The starting design was a 68-residue helical minibinder that lay against a largely helical face of a DUF47 family protein from Cryptobacteroides.

Target: MTILRHFRRVFSPRTHFQPIFSQQAAYIRQASAALLQMMKTDDITERKRLEKEVKMCEIQGDAMLTEFYEQLNDKFFSMLHSSDLQTVAMNIDNILDNINDSAKSVIRYMPQTIDGQLVELAEYICAEADALTLIVTGMDEMKKKFSDMTIQCDRITELEHAADETYEEYVGYIFQNETDAIELMKHKNIAEMLEATTDTAKTFSDHIRKLLLRYVVEK

Starting design: DREALKLHIEIGVKIARKGRPFVSPRIIRILEELLEEARAAGDPELDEVKREAEEALAKVREEMRRNQ

In silico complex, binder last:
Amino acid sequence: MTILRHFRRVFSPRTHFQPIFSQQAAYIRQASAALLQMMKTDDITERKRLEKEVKMCEIQGDAMLTEFYEQLNDKFFSMLHSSDLQTVAMNIDNILDNINDSAKSVIRYMPQTIDGQLVELAEYICAEADALTLIVTGMDEMKKKFSDMTIQCDRITELEHAADETYEEYVGYIFQNETDAIELMKHKNIAEMLEATTDTAKTFSDHIRKLLLRYVVEK
Amino acid sequence: DREALKLHIEIGVKIARKGRPFVSPRIIRILEELLEEARAAGDPELDEVKREAEEALAKVREEMRRNQ
């Protein structure tokens, strides 16, 4: 039996890991939506409440990673140590961790204003979360969903490129227009964390592209 | 498979670093068993992940001793 056939078994109905990935994606969607609202509100009490919601999503995502780890270890007939399955789980969790870290930094730094470019970066993260959800939903049917999943991976790449451009333009803007060096650093650091989140999502989609190609090329 | 073992340990280390309530006696046992397997393999490419696992487990055990 080839490595590709073992990989198919790991992703087939017998493994049941797709529901775990879908639940991780659901927490990412909820966390990214809360993060976006943090960027839009001027109410500090509401911003702190939203940060707690992001933290709860991260806690729930941590529970899903623990469940994945236990199931991976417990499956003795149909489960092999699959580096690709483990990489998917880790990449998904890293996105949620980055969203949580971004939310924490907003509360920690307490910037006086939230510029529109920070809202734009959070919007890109939300769009990536939607694409991620569609990708993981299709993982049980990679042959059937190949085109749809590829479109979503391309979407994540486009969003990361847009985020990188927004970040670079924003840094230029604040260096030219922000006169308080401490506020400049707060805004730059928050923007950097938001852009890094989009890069982490691209790492996930790049790995998914490799899985799709490997699965389609059966040799 | 060395890459799968390495990643399995890395995920265990990630969970251990998150702390309680996500790290449990069962998770600690799983990670200890994988670390034992990595030690038996004698593969230099596993040295970094072995070190990280040892550090994470030591920290978790110390925290458990301090917390009743």

The binder's first helix ran across target L65, Y69, Q86 and M90 and set K14 and K18 among acidic residues. Its loop residue F22 covered target I59, D62 and A63, and its second helix met the stretch from T66 to D74. All structures and binding outcomes here were computed, not measured.

The first mutant carried L31F, in the binder's second helix, where leucine only grazed target Y69. Predicted binding was preserved. Phenylalanine also only grazed the ring, so the extra bulk seemed to add little, and the starting design remained the working design.

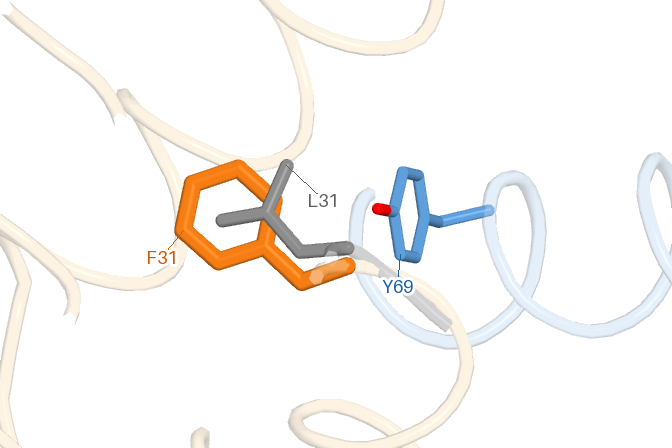
L31F beside target Y69, with the old side chain gray, the new one orange and target residues blue. Each close-up shows one of several predicted models, with close polar atoms joined by dashes; the text goes by what most predictions agree on, which may be fewer bonds.

G12Y and K14H came together in the first helix. G12 lay at the edge of target Y69, while K14 rested against target L65, formed salt bridges with D93 and D97, and hydrogen-bonded to N94. Under these changes, predicted affinity fell sharply, and the binder could not be placed reliably. Crowding by tyrosine or loss of lysine's charge could each have been responsible.

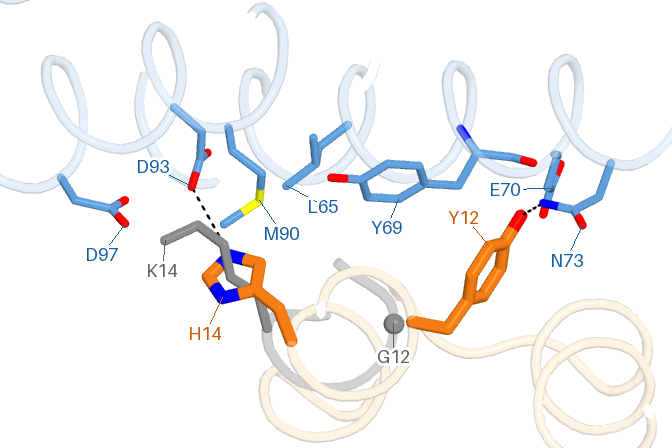
G12Y and K14H among target L65, Y69, D93 and D97.

E10R reversed a charge in the first helix, where glutamate brushed target M90. Engineered into the working design, it left modelled binding about the same and was not kept. Arginine likewise skimmed M90, suggesting that charge mattered little here.

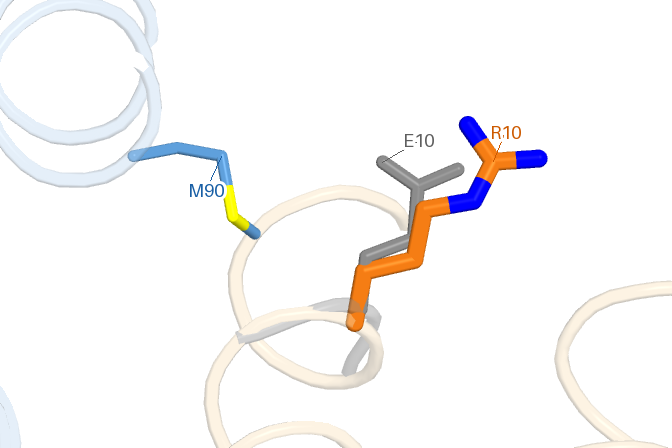
E10R near target M90.

The next mutant paired D1N, at a terminus with no lasting target contact, with G12F, at the glycine bordering target Y69. Predicted affinity decreased, and the binding mode became uncertain. Both aromatic replacements of G12 had now fared poorly, hinting at limited room, though neither was tested alone.

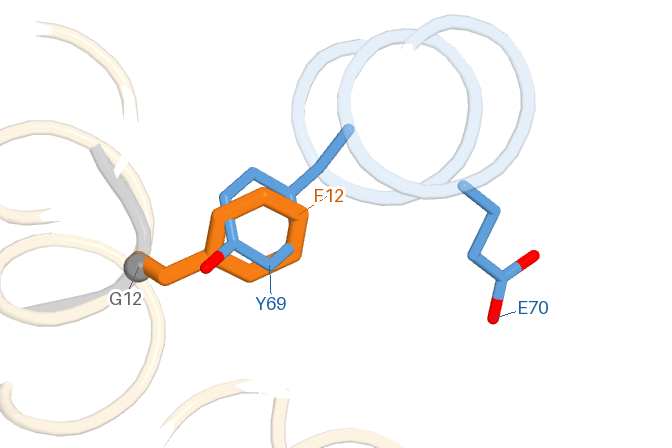
G12F, laid onto the earlier design's pose, with target Y69 and E70.

K18E replaced a first-helix lysine that formed salt bridges with target E58, D62, D93 and D97. The complex was predicted to be much looser, with no dependable pose. A carboxylate in this acidic cluster would probably turn attraction into repulsion.

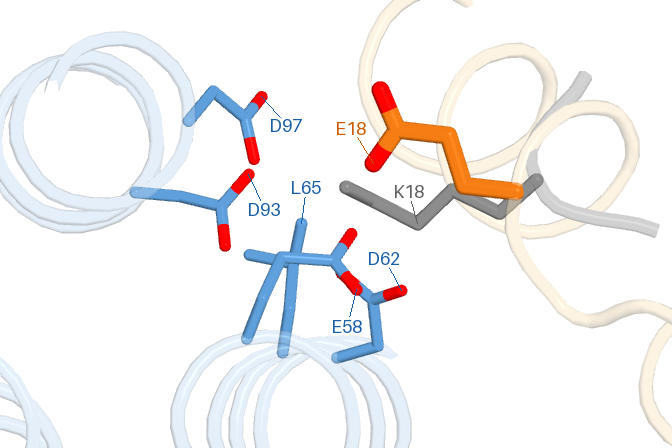
K18E with target E58, D62, D93 and D97.

H8Y and R26I altered both contacting helices. H8 leaned on target Y69, L72 and Q86, with backbone hydrogen bonds to Y69 and Q86; R26 lay against target E70 and paired with D74. Applied to this binder, the pair was predicted to be strongly detrimental, and no clear pose emerged. Tyrosine may have been too bulky, and isoleucine could not supply a salt bridge, but their effects were not separated.

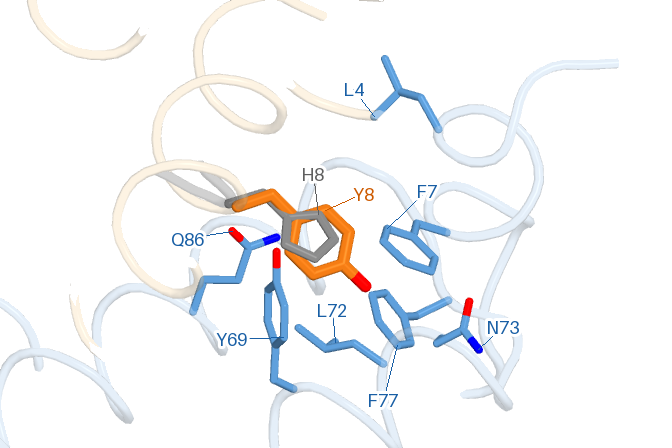
H8Y near target Y69, L72, N73 and Q86.

Mutant H8N changed only the histidine that lay against target Y69, L72 and Q86. Predicted binding was greatly enhanced, and this became the working design. Asparagine gave up the packing and the bond to Q86, kept the backbone hydrogen bond to Y69, and made new hydrogen bonds to Y69 and N73. A compact amide apparently suited these polar groups better than a ring did.

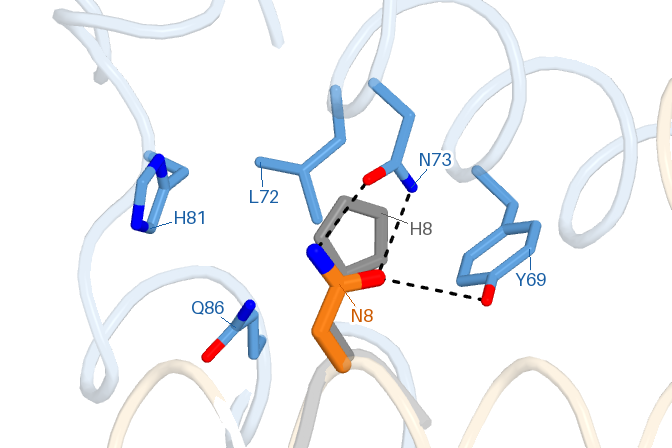
H8N with target Y69, L72, N73 and Q86.

A4H enlarged an alanine early in the first helix, which now touched target H81 and shared a backbone hydrogen bond with Q86. Under this change, predicted affinity moved downward. Histidine reached target M79 and hydrogen-bonded to S82 and Q86, and binder F22 gained a backbone bond to target T66, but binder R26 lost its salt bridge to D74. The larger residue may have shifted the binder at a cost its new contacts did not repay.

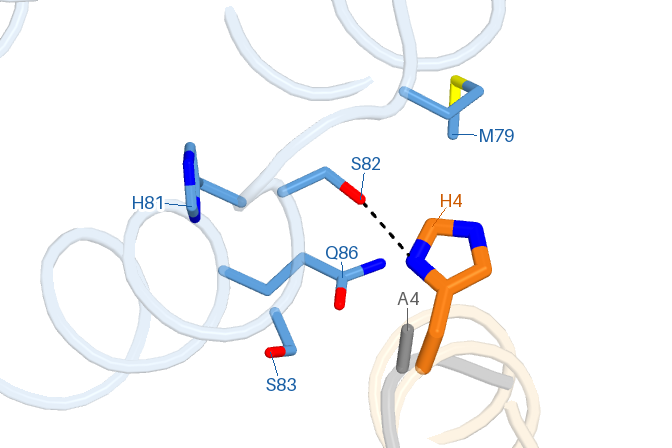
A4H among target M79, H81, S82 and Q86.

I15M altered a first-helix isoleucine seated on target L65 and Y69. In the working design, it loosened modelled binding greatly and left the pose unresolved. Methionine is also hydrophobic, so its longer, more flexible, unbranched shape was the likely problem.

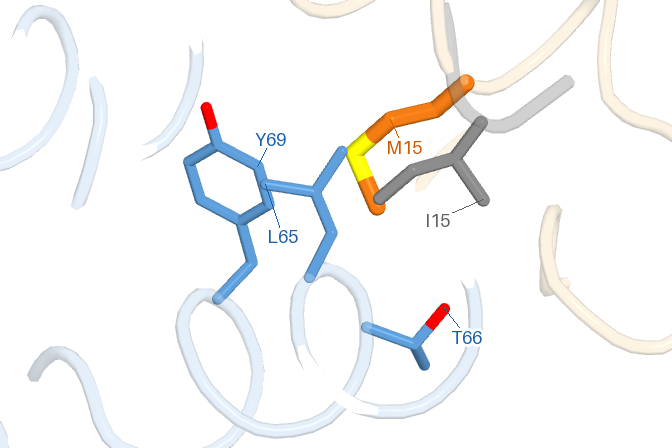
I15M facing target L65, T66 and Y69.

Another mutant combined E10F, at the glutamate skirting target M90, with I27L, at a second-helix isoleucine touching target T66, Y69 and E70. Predicted affinity dropped far below that of the working design. Phenylalanine settled against M90, while leucine held only Y69. Losing T66 and E70 was a plausible cost, although E10F could also have contributed.

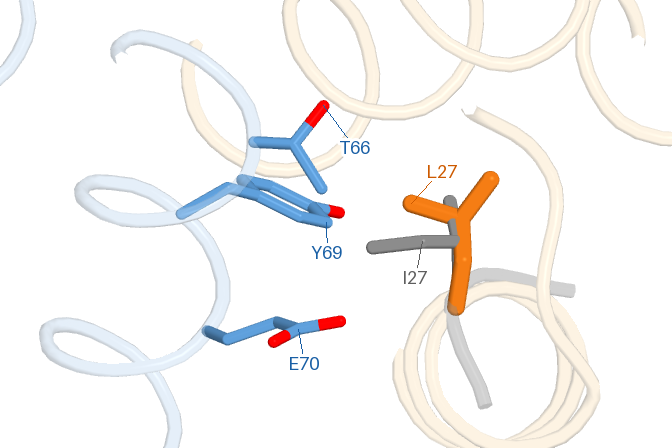
I27L with target T66, Y69 and E70.

I15L and I27V changed the isoleucines that shared target Y69, the former also touching L65 and the latter T66 and E70. The complex was predicted to be tighter, and both changes entered the working design. L15 added T66 to its contacts, while V27 released T66 but kept Y69 and E70. Binder F22 gained a backbone hydrogen bond to T66, and binder S24 bonded to E70. Binder A4 lost its bond to Q86, and N8 lost one to Y69 while retaining the backbone link. The pair may have let the loop settle more closely, but neither change could be credited alone.

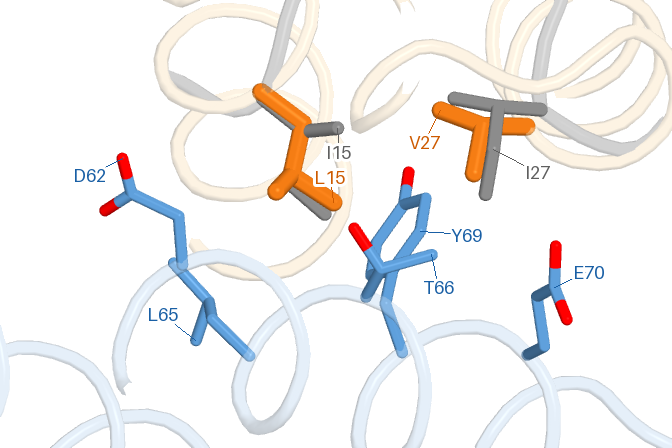
I15L and I27V against target L65, T66, Y69 and E70.

A4Y and L15A enlarged a residue now scarcely reaching target S83 and Q86 and shortened the one covering L65, T66 and Y69. Together they were predicted to be highly detrimental, and the binder found no reliable placement. Alanine probably left a hydrophobic gap, and tyrosine may have crowded the helix's start.

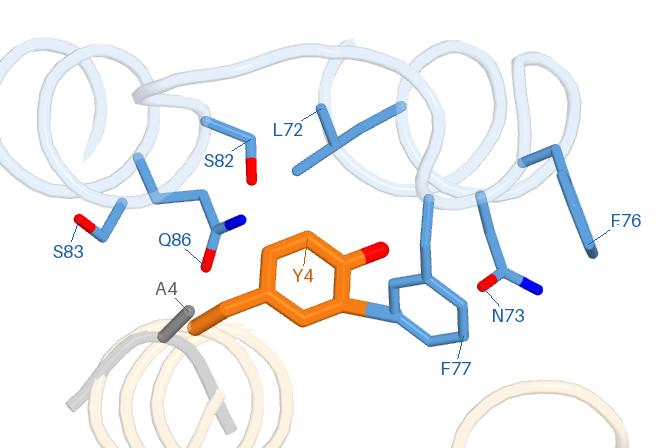
A4Y near target S82, S83 and Q86.

Mutant R61Y changed a third-helix arginine with no persistent target contact. Predicted binding diminished. Tyrosine also stayed clear of the target, yet binder K14 lost its packing against L65 and D93, and F22 came away from I59. The contacts did not explain how the effect travelled that far.

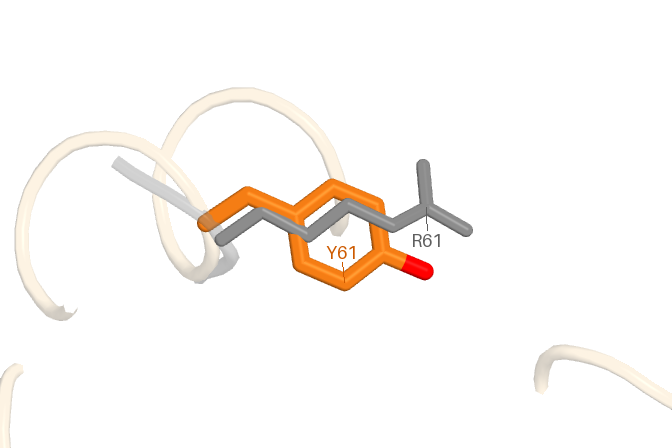
R61Y, with no target residue close enough to draw.

N8R replaced the asparagine bonded to target Y69 and N73. Under this change, modelled affinity declined. Arginine kept both links, added a backbone hydrogen bond to Q86, and lay against L72 and Q86, much as histidine had. More contact was not better here, perhaps because the site favored a short side chain.

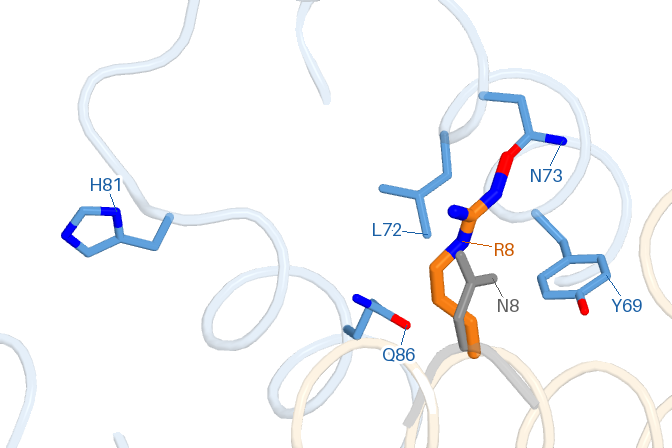
N8R with target Y69, L72, N73 and Q86.

V27Y put a ring where valine touched target Y69 and E70. Introduced into the working design, it loosened predicted binding severely. Tyrosine retained only Y69, and the backbone bonds from binder N8 to Y69 and F22 to T66 disappeared. New contacts elsewhere, including a salt bridge from binder R26 to E70, did not compensate. The ring probably pushed the binder out of its close fit.

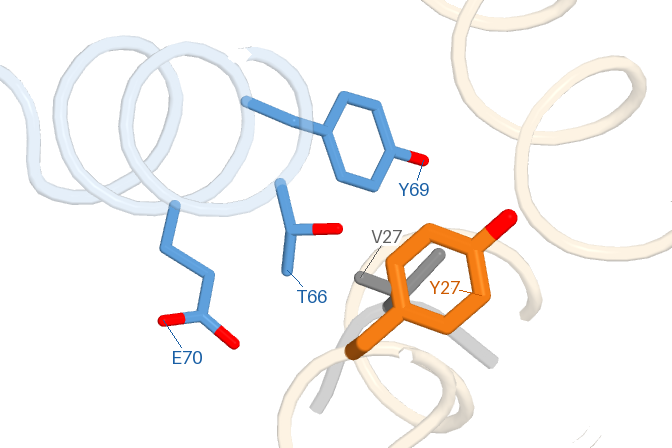
V27Y beside target T66, Y69 and E70.

L15Y and L34F replaced the leucine covering target L65, T66 and Y69 and a second-helix leucine at the fringe of Y69 and N73. Predicted affinity decreased steeply, and the pose was uncertain. Overfilling position 15 seemed a likely cause, but L34F was never tested separately.

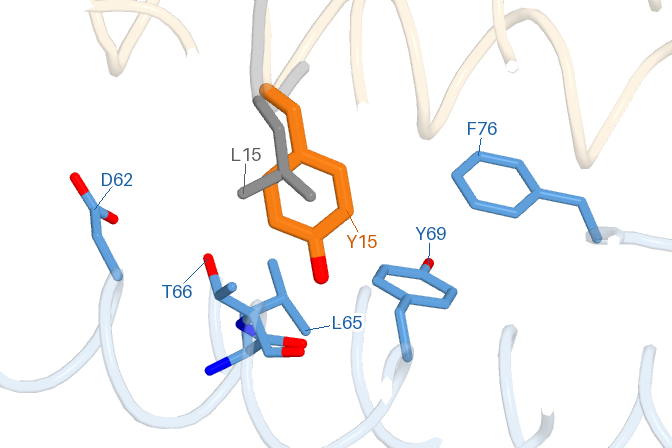
L15Y facing target L65, T66 and Y69.

The best design overall carried H8N, I15L and I27V. It had a confidently modelled interface and was predicted to bind far better than the start.

Final design: DREALKLNIEIGVKLARKGRPFVSPRVIRILEELLEEARAAGDPELDEVKREAEEALAKVREEMRRNQ

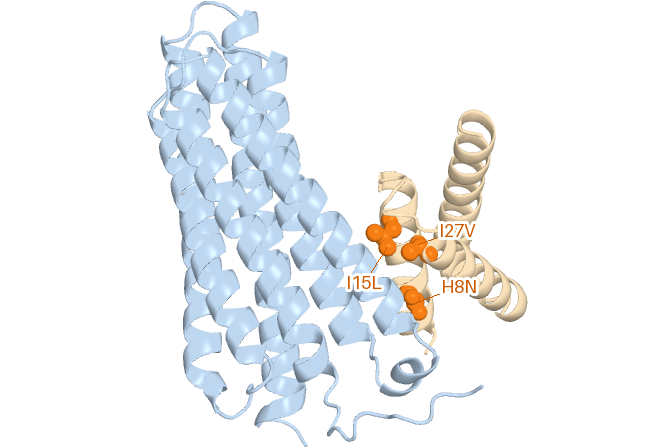
The final complex, with the target pale blue, the binder pale orange and the side chains that differ from the start as orange spheres.

On this target, the predictions favored close-fitting aliphatic side chains around Y69 and positive charge facing E58, D62, D93 and D97. Binder K18 served that acidic cluster, alongside K14, which was never changed alone. Position 8 did best with a short amide bonding to target Y69 and N73. Leucine at 15 with valine at 27 was the best pairing tried, and every mutant in which position 27 lost touch with target E70 fared poorly. Binder L7, I11, F22 and I30 supplied further packing and S24 a hydrogen bond, though none was varied.

The predictions argued against an acid at 18, methionine at 15, arginine at 8, tyrosine at 27 and histidine at 4. Aromatics at 8, 12 and 15 and alanine at 15 also looked unfavorable, with the caveat that tyrosine at 8 and the other changes in this group came only in pairs. Arginine at 10 and phenylalanine at 31 were tolerated without gain, while R61Y showed that a change away from the interface could still lower predicted binding.